Antibody mutations at the surface of a DUF7683 domain

The binder covers a patch of strands and neighboring loops on a DUF7683 domain-containing protein, where aromatic and aliphatic side chains lie among serines and charged groups.

The target sequence is: MKIIRVLEVWEKGMEGGFVGTLPLSNELPLDFLYSLFAAEQDKPDPEMKLSYLLDEARLEALQPFVEQAVDFSQFDYILSAHGVPDYE

The starting antibody Fv is: VH: QVQLQESGPGLVKPSQTLSLTCSFSGFSLDTRDVAVGWIRQPSGKGLEWLAHINVADGAMYNPSLKSRLTISKDTSKNQVSLKITSVTAADTAVYFCAREDMEIRSFDSWGQGTLVTVSS VL: DIQMTQSTSSLSASVGDRVTITCRASQSIENILNWYQQKPGKAVKLLIYWASYLESGVPSRFSGSGSGTDYTLTISSLQQEDFATYFCQQGFTIRATFGQGTKLEIK

Modelled complex:
Amino acid sequence: MKIIRVLEVWEKGMEGGFVGTLPLSNELPLDFLYSLFAAEQDKPDPEMKLSYLLDEARLEALQPFVEQAVDFSQFDYILSAHGVPDYE
Amino acid sequence: QVQLQESGPGLVKPSQTLSLTCSFSGFSLDTRDVAVGWIRQPSGKGLEWLAHINVADGAMYNPSLKSRLTISKDTSKNQVSLKITSVTAADTAVYFCAREDMEIRSFDSWGQGTLVTVSS
Amino acid sequence: DIQMTQSTSSLSASVGDRVTITCRASQSIENILNWYQQKPGKAVKLLIYWASYLESGVPSRFSGSGSGTDYTLTISSLQQEDFATYFCQQGFTIRATFGQGTKLEIK
């Protein structure tokens, strides 16, 4: 099983519609990502498999790993991971 | 054997808060690979995902209902609770809790559901 | 949000029939598509995950296929216990969405 990391992009407010996903660079180090969410690791998530709603500071910290410009004022962002099958 | 069971009030008046509890056994919310979620089904209609919660109190909500929903857990009792404030007749539904596999993103074990009717 | 559409709400069939139920997503969900069976008085049961993988304990007459936006659930030889409502669900986004369901009834 391979893990794919994206930012889910959602409209703010009551309409809250799904806009799309932004791929995260595979150069994003896992230990950097884990440290960015250190406050949420009372029960550790060492592979960062859970989903995390981003605040503005974390979104800015991840911007270097996203080719597309992010806009916290217009959208909500969720760091997400999901598995895909390894075909042989 | 994984089991989940919902309990709720049966009947709720409009504008009140609906409170639901999911009691489960055969697993614990002690790994990051699982969450417990709530899904509802109005009579004769489809399923609507409401929220889930994981071991780290990571909660996600249906954005159309987010301002009215609160999900919480009591890990020592193997319970997850959902509150829906300011209910209307549109909140009449069967409410299910389910275990979610967070790697696959499927709901692999479900309760039998509990009916909640919102009526004056 | 990603809308999941099951164009057939009700379907009549006989024991032994081959039955196909369809599900369409409003955008690609990259095969993160699950199928569920709902019977009156019983808990909802996961049948198929990731479009085509059979959940443990599910009979081999159930199969799934599809990709992108279009997915199908097939029952190769319908049994008496298969009369139920079937739902698809996308897990591509963390906030799941479900189809409206297809009720399979005895002809």

Binder residues are marked HC for the heavy chain or LC for the light chain, and unmarked residues belong to the target. Numbering runs sequentially along each chain and follows no antibody scheme. Every structure and binding effect here is computed, not measured. Each candidate is built on and compared with the baseline, the best design so far.

What does HC M102L do at a CDR-H3 position where methionine has no consistent contact with the target? It is predicted to stabilize the complex greatly and becomes the baseline. The leucine only grazes Leu50 and Ala81, while LC Phe92 gains packing against Phe18 and LC Thr93 against Trp10. The benefit may be indirect, through how the loops settle.

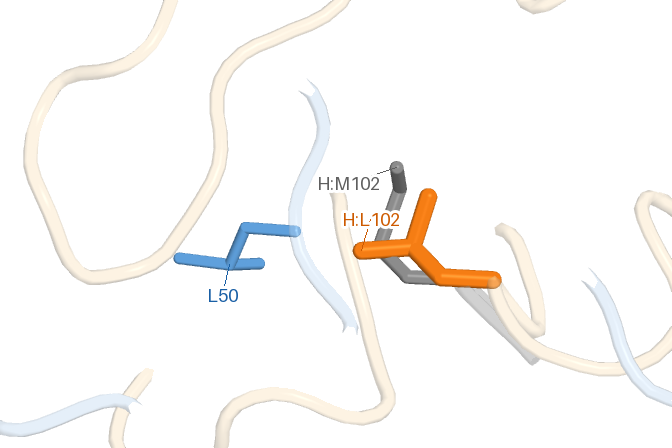
HC M102L is shown near target Leu50, with the old side chain gray, the new one orange and target residues blue. In every panel, a dashed line is a polar contact in that particular model; the text counts only contacts that most of the models share.

HC Val55, in CDR-H2, rests against Lys43, so what follows from HC V55A? This candidate scores far below the baseline. Alanine hardly reaches the lysine, which suggests that valine's methyl groups supply useful packing.

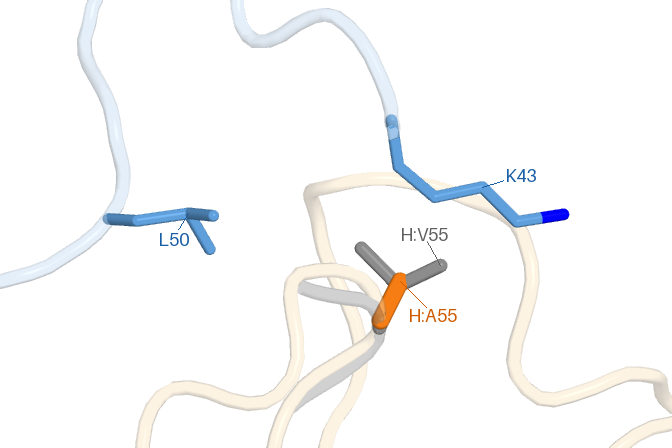
HC V55A is shown beside target Lys43 and Leu50.

How does LC R95Q fare, given that this CDR-L3 arginine lies against Trp10? Predicted affinity is much lower, and the model finds no reliable arrangement of the complex. A shorter, neutral, polar side chain is plausibly a poorer partner for the indole ring.

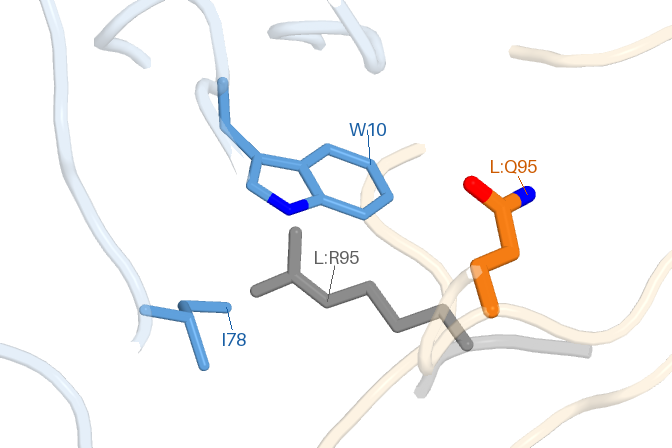
LC R95Q appears with target Trp10 and Ile78.

HC Arg105, in CDR-H3, hydrogen bonds to Ser80 and the Ala81 backbone and leans on His82. What happens with HC R105G? The mutation is predicted to destabilize the complex severely, leaving the binding geometry uncertain. Glycine cannot supply those side-chain contacts and may also loosen the loop.

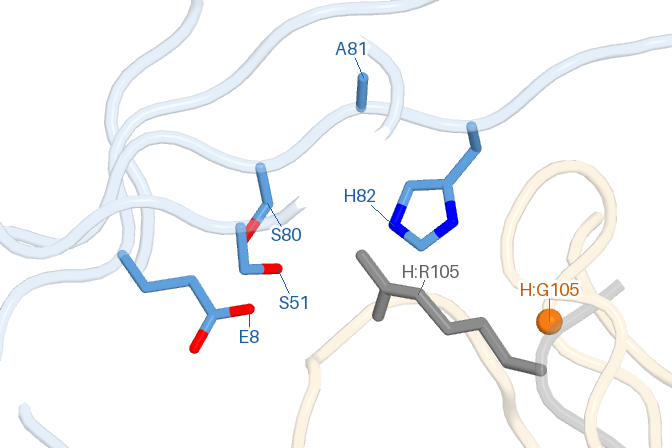
HC R105G is drawn with target Glu8, Ser51, Ser80, Ala81 and His82.

What about HC N54Y+V55W, which puts aromatic rings where asparagine touches Leu50 and valine touches Lys43? The pair comes out far behind in the prediction, with no dependable pose. Crowding is a reasonable guess, though neither mutation can be blamed separately.

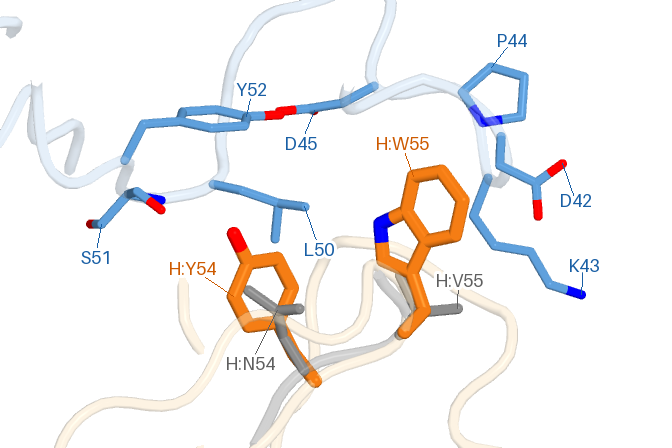
HC N54Y+V55W is laid onto the baseline pose near target Lys43, Pro44, Leu50 and Tyr52.

HC Ala56 just brushes Glu40, Lys43 and Leu50, while HC Arg105 bonds to Ser80 and Ala81. Where does HC A56R+R105M land? It scores far below the baseline and cannot be placed confidently on the target. Methionine lacks arginine's hydrogen-bond donors, an explanation that also fits the glycine result, but the new arginine near Lys43 could contribute too.

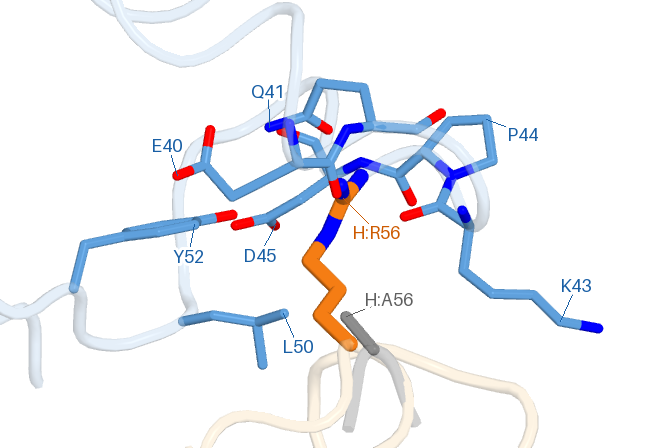
HC A56R is laid onto the baseline pose near target Glu40, Gln41, Lys43 and Leu50.

LC Ile94, in CDR-L3, contacts Glu8, Ser51 and Ile78, and its backbone hydrogen bonds to Glu8. What comes of changing it along with the valine beside Lys43, in HC V55Y + LC I94N? Predicted affinity is lower. The asparagine keeps the backbone bond and adds hydrogen bonds to Glu8, Ser51 and Ser80, the tyrosine meets Leu50, and HC Asp30 pairs with Lys43. However, packing is lost between LC position 94 and Ile78, between HC Arg105 and His82, and from HC Arg32 to Asp45 and Leu50. The new polar contacts may not repay those losses and the cost of shedding water.

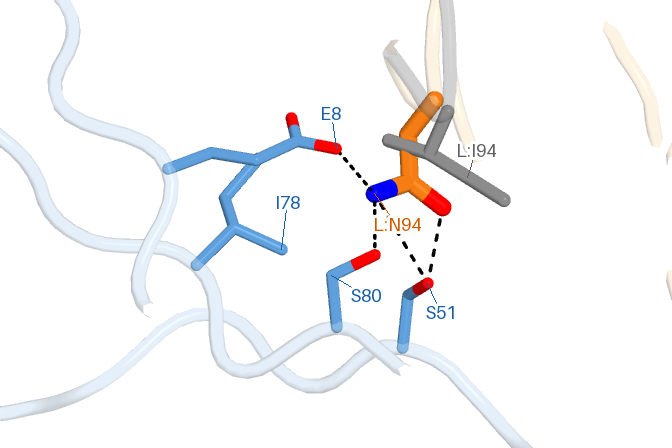
LC I94N is shown among target Glu8, Ser51, Ile78 and Ser80.

In CDR-H2, HC Asn54 touches Leu50 and HC Met60 lies across Ser51 and Ile78. How does HC N54M+M60V compare? It is predicted to destabilize the complex strongly, and no trustworthy pose emerges. Valine may be too short to reach Ile78, or the asparagine may matter to the loop's shape.

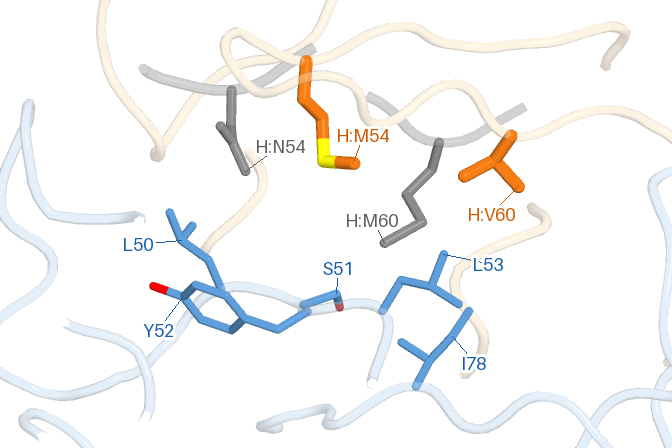
HC N54M+M60V appears with target Leu50, Ser51, Tyr52, Leu53 and Ile78.

What if the arginine against Trp10 becomes hydrophobic, as in LC R95I? This candidate comes out behind in the prediction. Isoleucine still contacts Trp10, perhaps explaining why it costs less than glutamine, but it cannot offer the attraction between a positive charge and an aromatic ring.

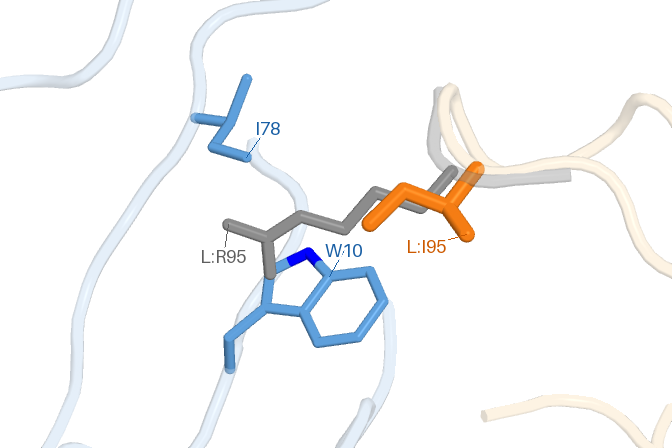
LC R95I is drawn beside target Trp10 and Ile78.

HC Arg32, in CDR-H1, hydrogen bonds to the Pro44 backbone and touches Asp45 and Leu50, while HC Met60 covers Ser51 and Ile78. What does HC R32G+M60W bring? Predicted affinity is higher, and both mutations enter the baseline. Glycine makes only glancing contact, but tryptophan spreads over Ser51, Tyr52, Leu53 and Ile78, and LC Trp50 picks up His82. Broader coverage of a largely hydrophobic patch is a plausible reason, although the two mutations are not tested apart.

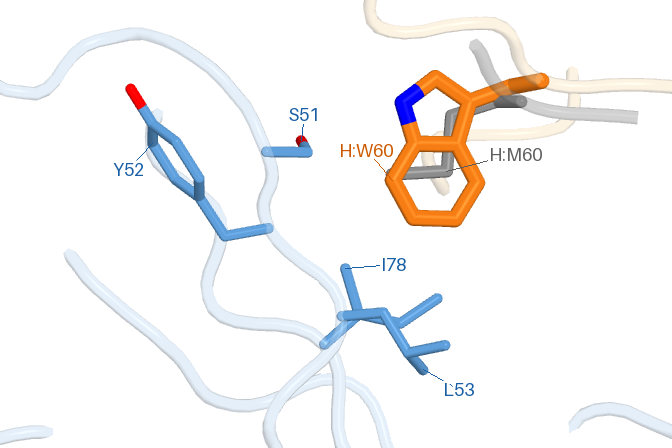
HC M60W is shown against target Ser51, Tyr52, Leu53 and Ile78.

HC Gly32 now skims Pro44, Asp45, Lys49 and Leu50, and LC Ile94 sits against Glu8 and Ser51. How does HC G32L + LC I94L do? It scores below the baseline. HC Leu32 reaches Asp45 and Leu50, LC Leu94 keeps its backbone bond but trades packing on Glu8 for Ile78, and LC Tyr49 meets Pro85. The salt bridge from HC Asp33 to Lys49 disappears, which may outweigh the added packing.

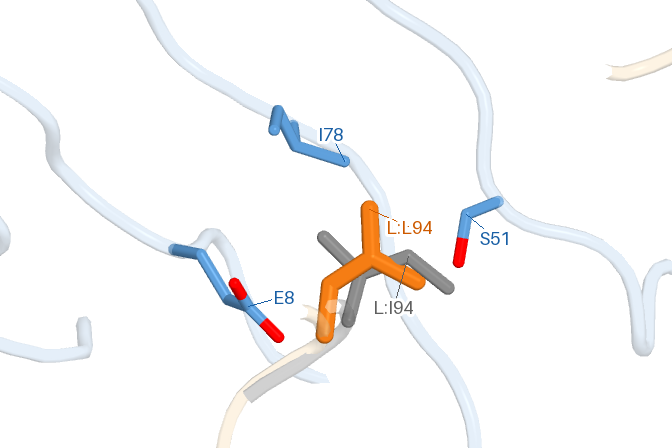
LC I94L appears with target Glu8, Ser51 and Ile78.

LC Tyr53, in CDR-L2, lies against Pro85 and Tyr87. What is the effect of LC Y53M? Predicted affinity is essentially unchanged, and the baseline keeps tyrosine. Methionine makes no lasting contact, while LC Trp50 shifts from His82 to Met1 and Gly83. Either the tyrosine contributes little or this shift compensates.

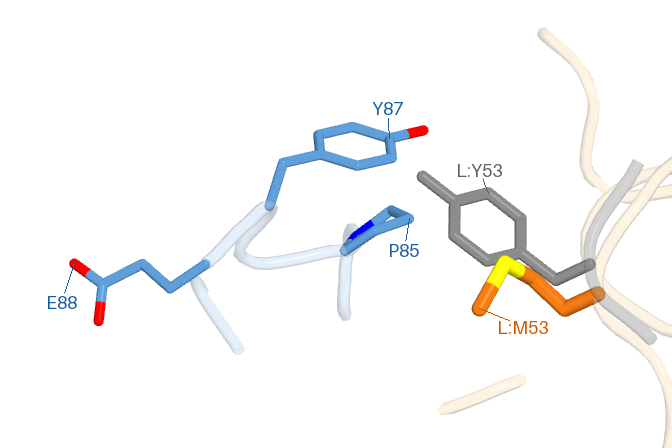
LC Y53M is drawn near target Pro85, Tyr87 and Glu88.

And LC Y53F+I94L, which alters that same tyrosine and the isoleucine against Glu8 and Ser51? The combination is predicted to destabilize the complex. Phenylalanine touches Pro85, Asp86 and Tyr87, and leucine again exchanges Glu8 packing for Ile78. Since both candidates carrying LC I94L fall behind, suspicion rests on leucine's different branching, though it is never tested alone.

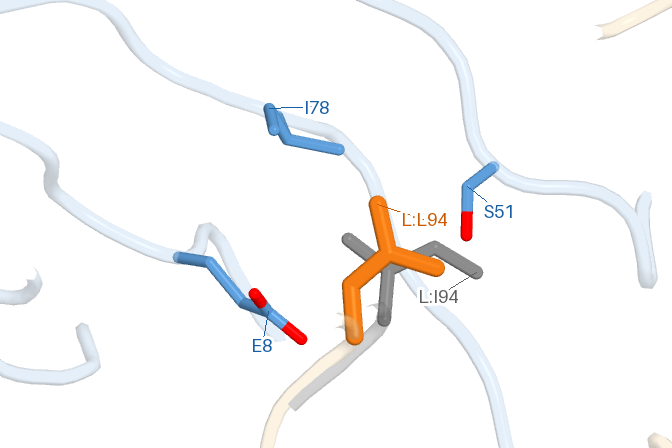
LC I94L is shown beside target Glu8, Ser51 and Ile78.

LC Ile32, in CDR-L1, touches His82, and LC Arg95 rests on Trp10. What results from LC I32Y+R95I? The pair comes out ahead in the prediction and is carried forward. Tyrosine packs against His82 and Gly83 and hydrogen bonds to the Gly83 backbone, while isoleucine contacts Trp10 and Met14. HC Arg105 gives up its bond to Ala81 for a Glu8 salt bridge and a Ser51 hydrogen bond. His82 loses LC Trp50 but gains a bond from the LC Phe92 backbone. Because LC R95I alone scores below an earlier baseline, the tyrosine is the likelier source of the gain.

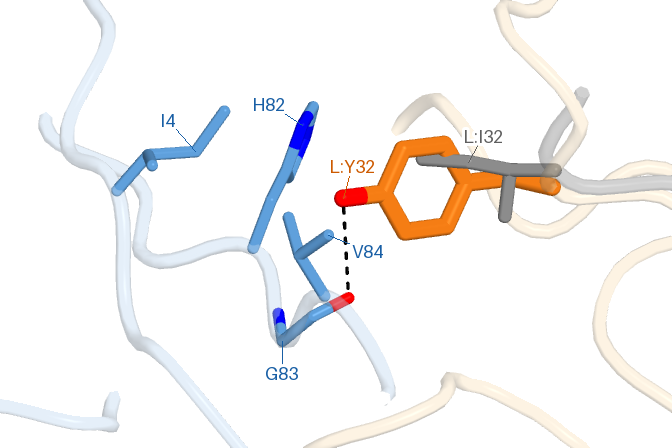
LC I32Y appears with target Ile4, His82, Gly83 and Val84.

HC Ala56 lies just within reach of Gln41, Lys43 and Leu50, so what does a negative charge do in HC A56D? It scores about level with the baseline, and alanine stays. Aspartate forms a salt bridge with Lys43, but the attraction may only offset the cost of partly dehydrating both charges.

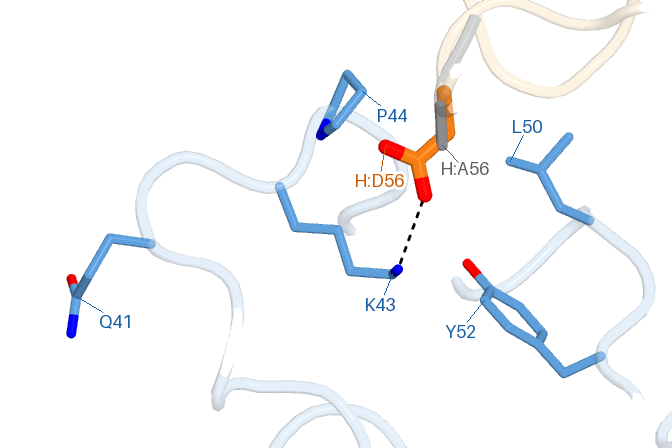
HC A56D is drawn with target Gln41, Lys43, Pro44, Leu50 and Tyr52.

The best design of the series carries HC R32G+M60W+M102L and LC I32Y+R95I. Its predicted affinity is far higher than that of the start, and its interface is modelled with confidence.

Its sequence is: VH: QVQLQESGPGLVKPSQTLSLTCSFSGFSLDTGDVAVGWIRQPSGKGLEWLAHINVADGAWYNPSLKSRLTISKDTSKNQVSLKITSVTAADTAVYFCAREDLEIRSFDSWGQGTLVTVSS VL: DIQMTQSTSSLSASVGDRVTITCRASQSIENYLNWYQQKPGKAVKLLIYWASYLESGVPSRFSGSGSGTDYTLTISSLQQEDFATYFCQQGFTIIATFGQGTKLEIK

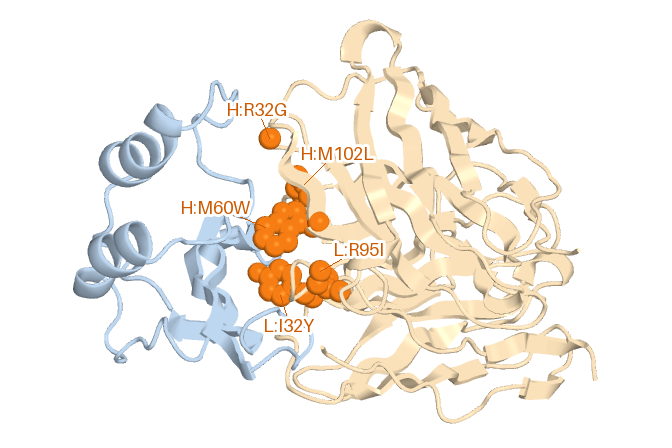
The whole final complex shows the target in pale blue, the binder in pale orange and side chains that differ from the start as orange spheres.

What, then, does this target want from a binder? The predictions favor leucine at HC 102, despite its faint contact, and arginine at HC 105 to engage Glu8, Ser51 and Ser80. They favor medium-sized, beta-branched side chains at HC 55, with valine by the Lys43 and Pro44 loop, and probably at LC 94, with isoleucine against Glu8 and Ser51. On evidence from paired mutations, they also favor tryptophan at HC 60 over Tyr52, Leu53 and Ile78, alongside glycine at HC 32, and tyrosine at LC 32 against His82 and Gly83. At LC 95, Trp10 accepts arginine, or isoleucine in the company of that tyrosine. Acidic HC Asp33 and HC Glu103 hold Lys49 in the final model.

The predictions argue against removing HC Arg105, shrinking HC Val55, placing glutamine at LC 95, or putting bulky rings at HC 54 and 55 together. LC 53 tolerates methionine and HC 56 tolerates aspartate, but an added salt bridge or hydrogen bond does not by itself promise higher predicted affinity.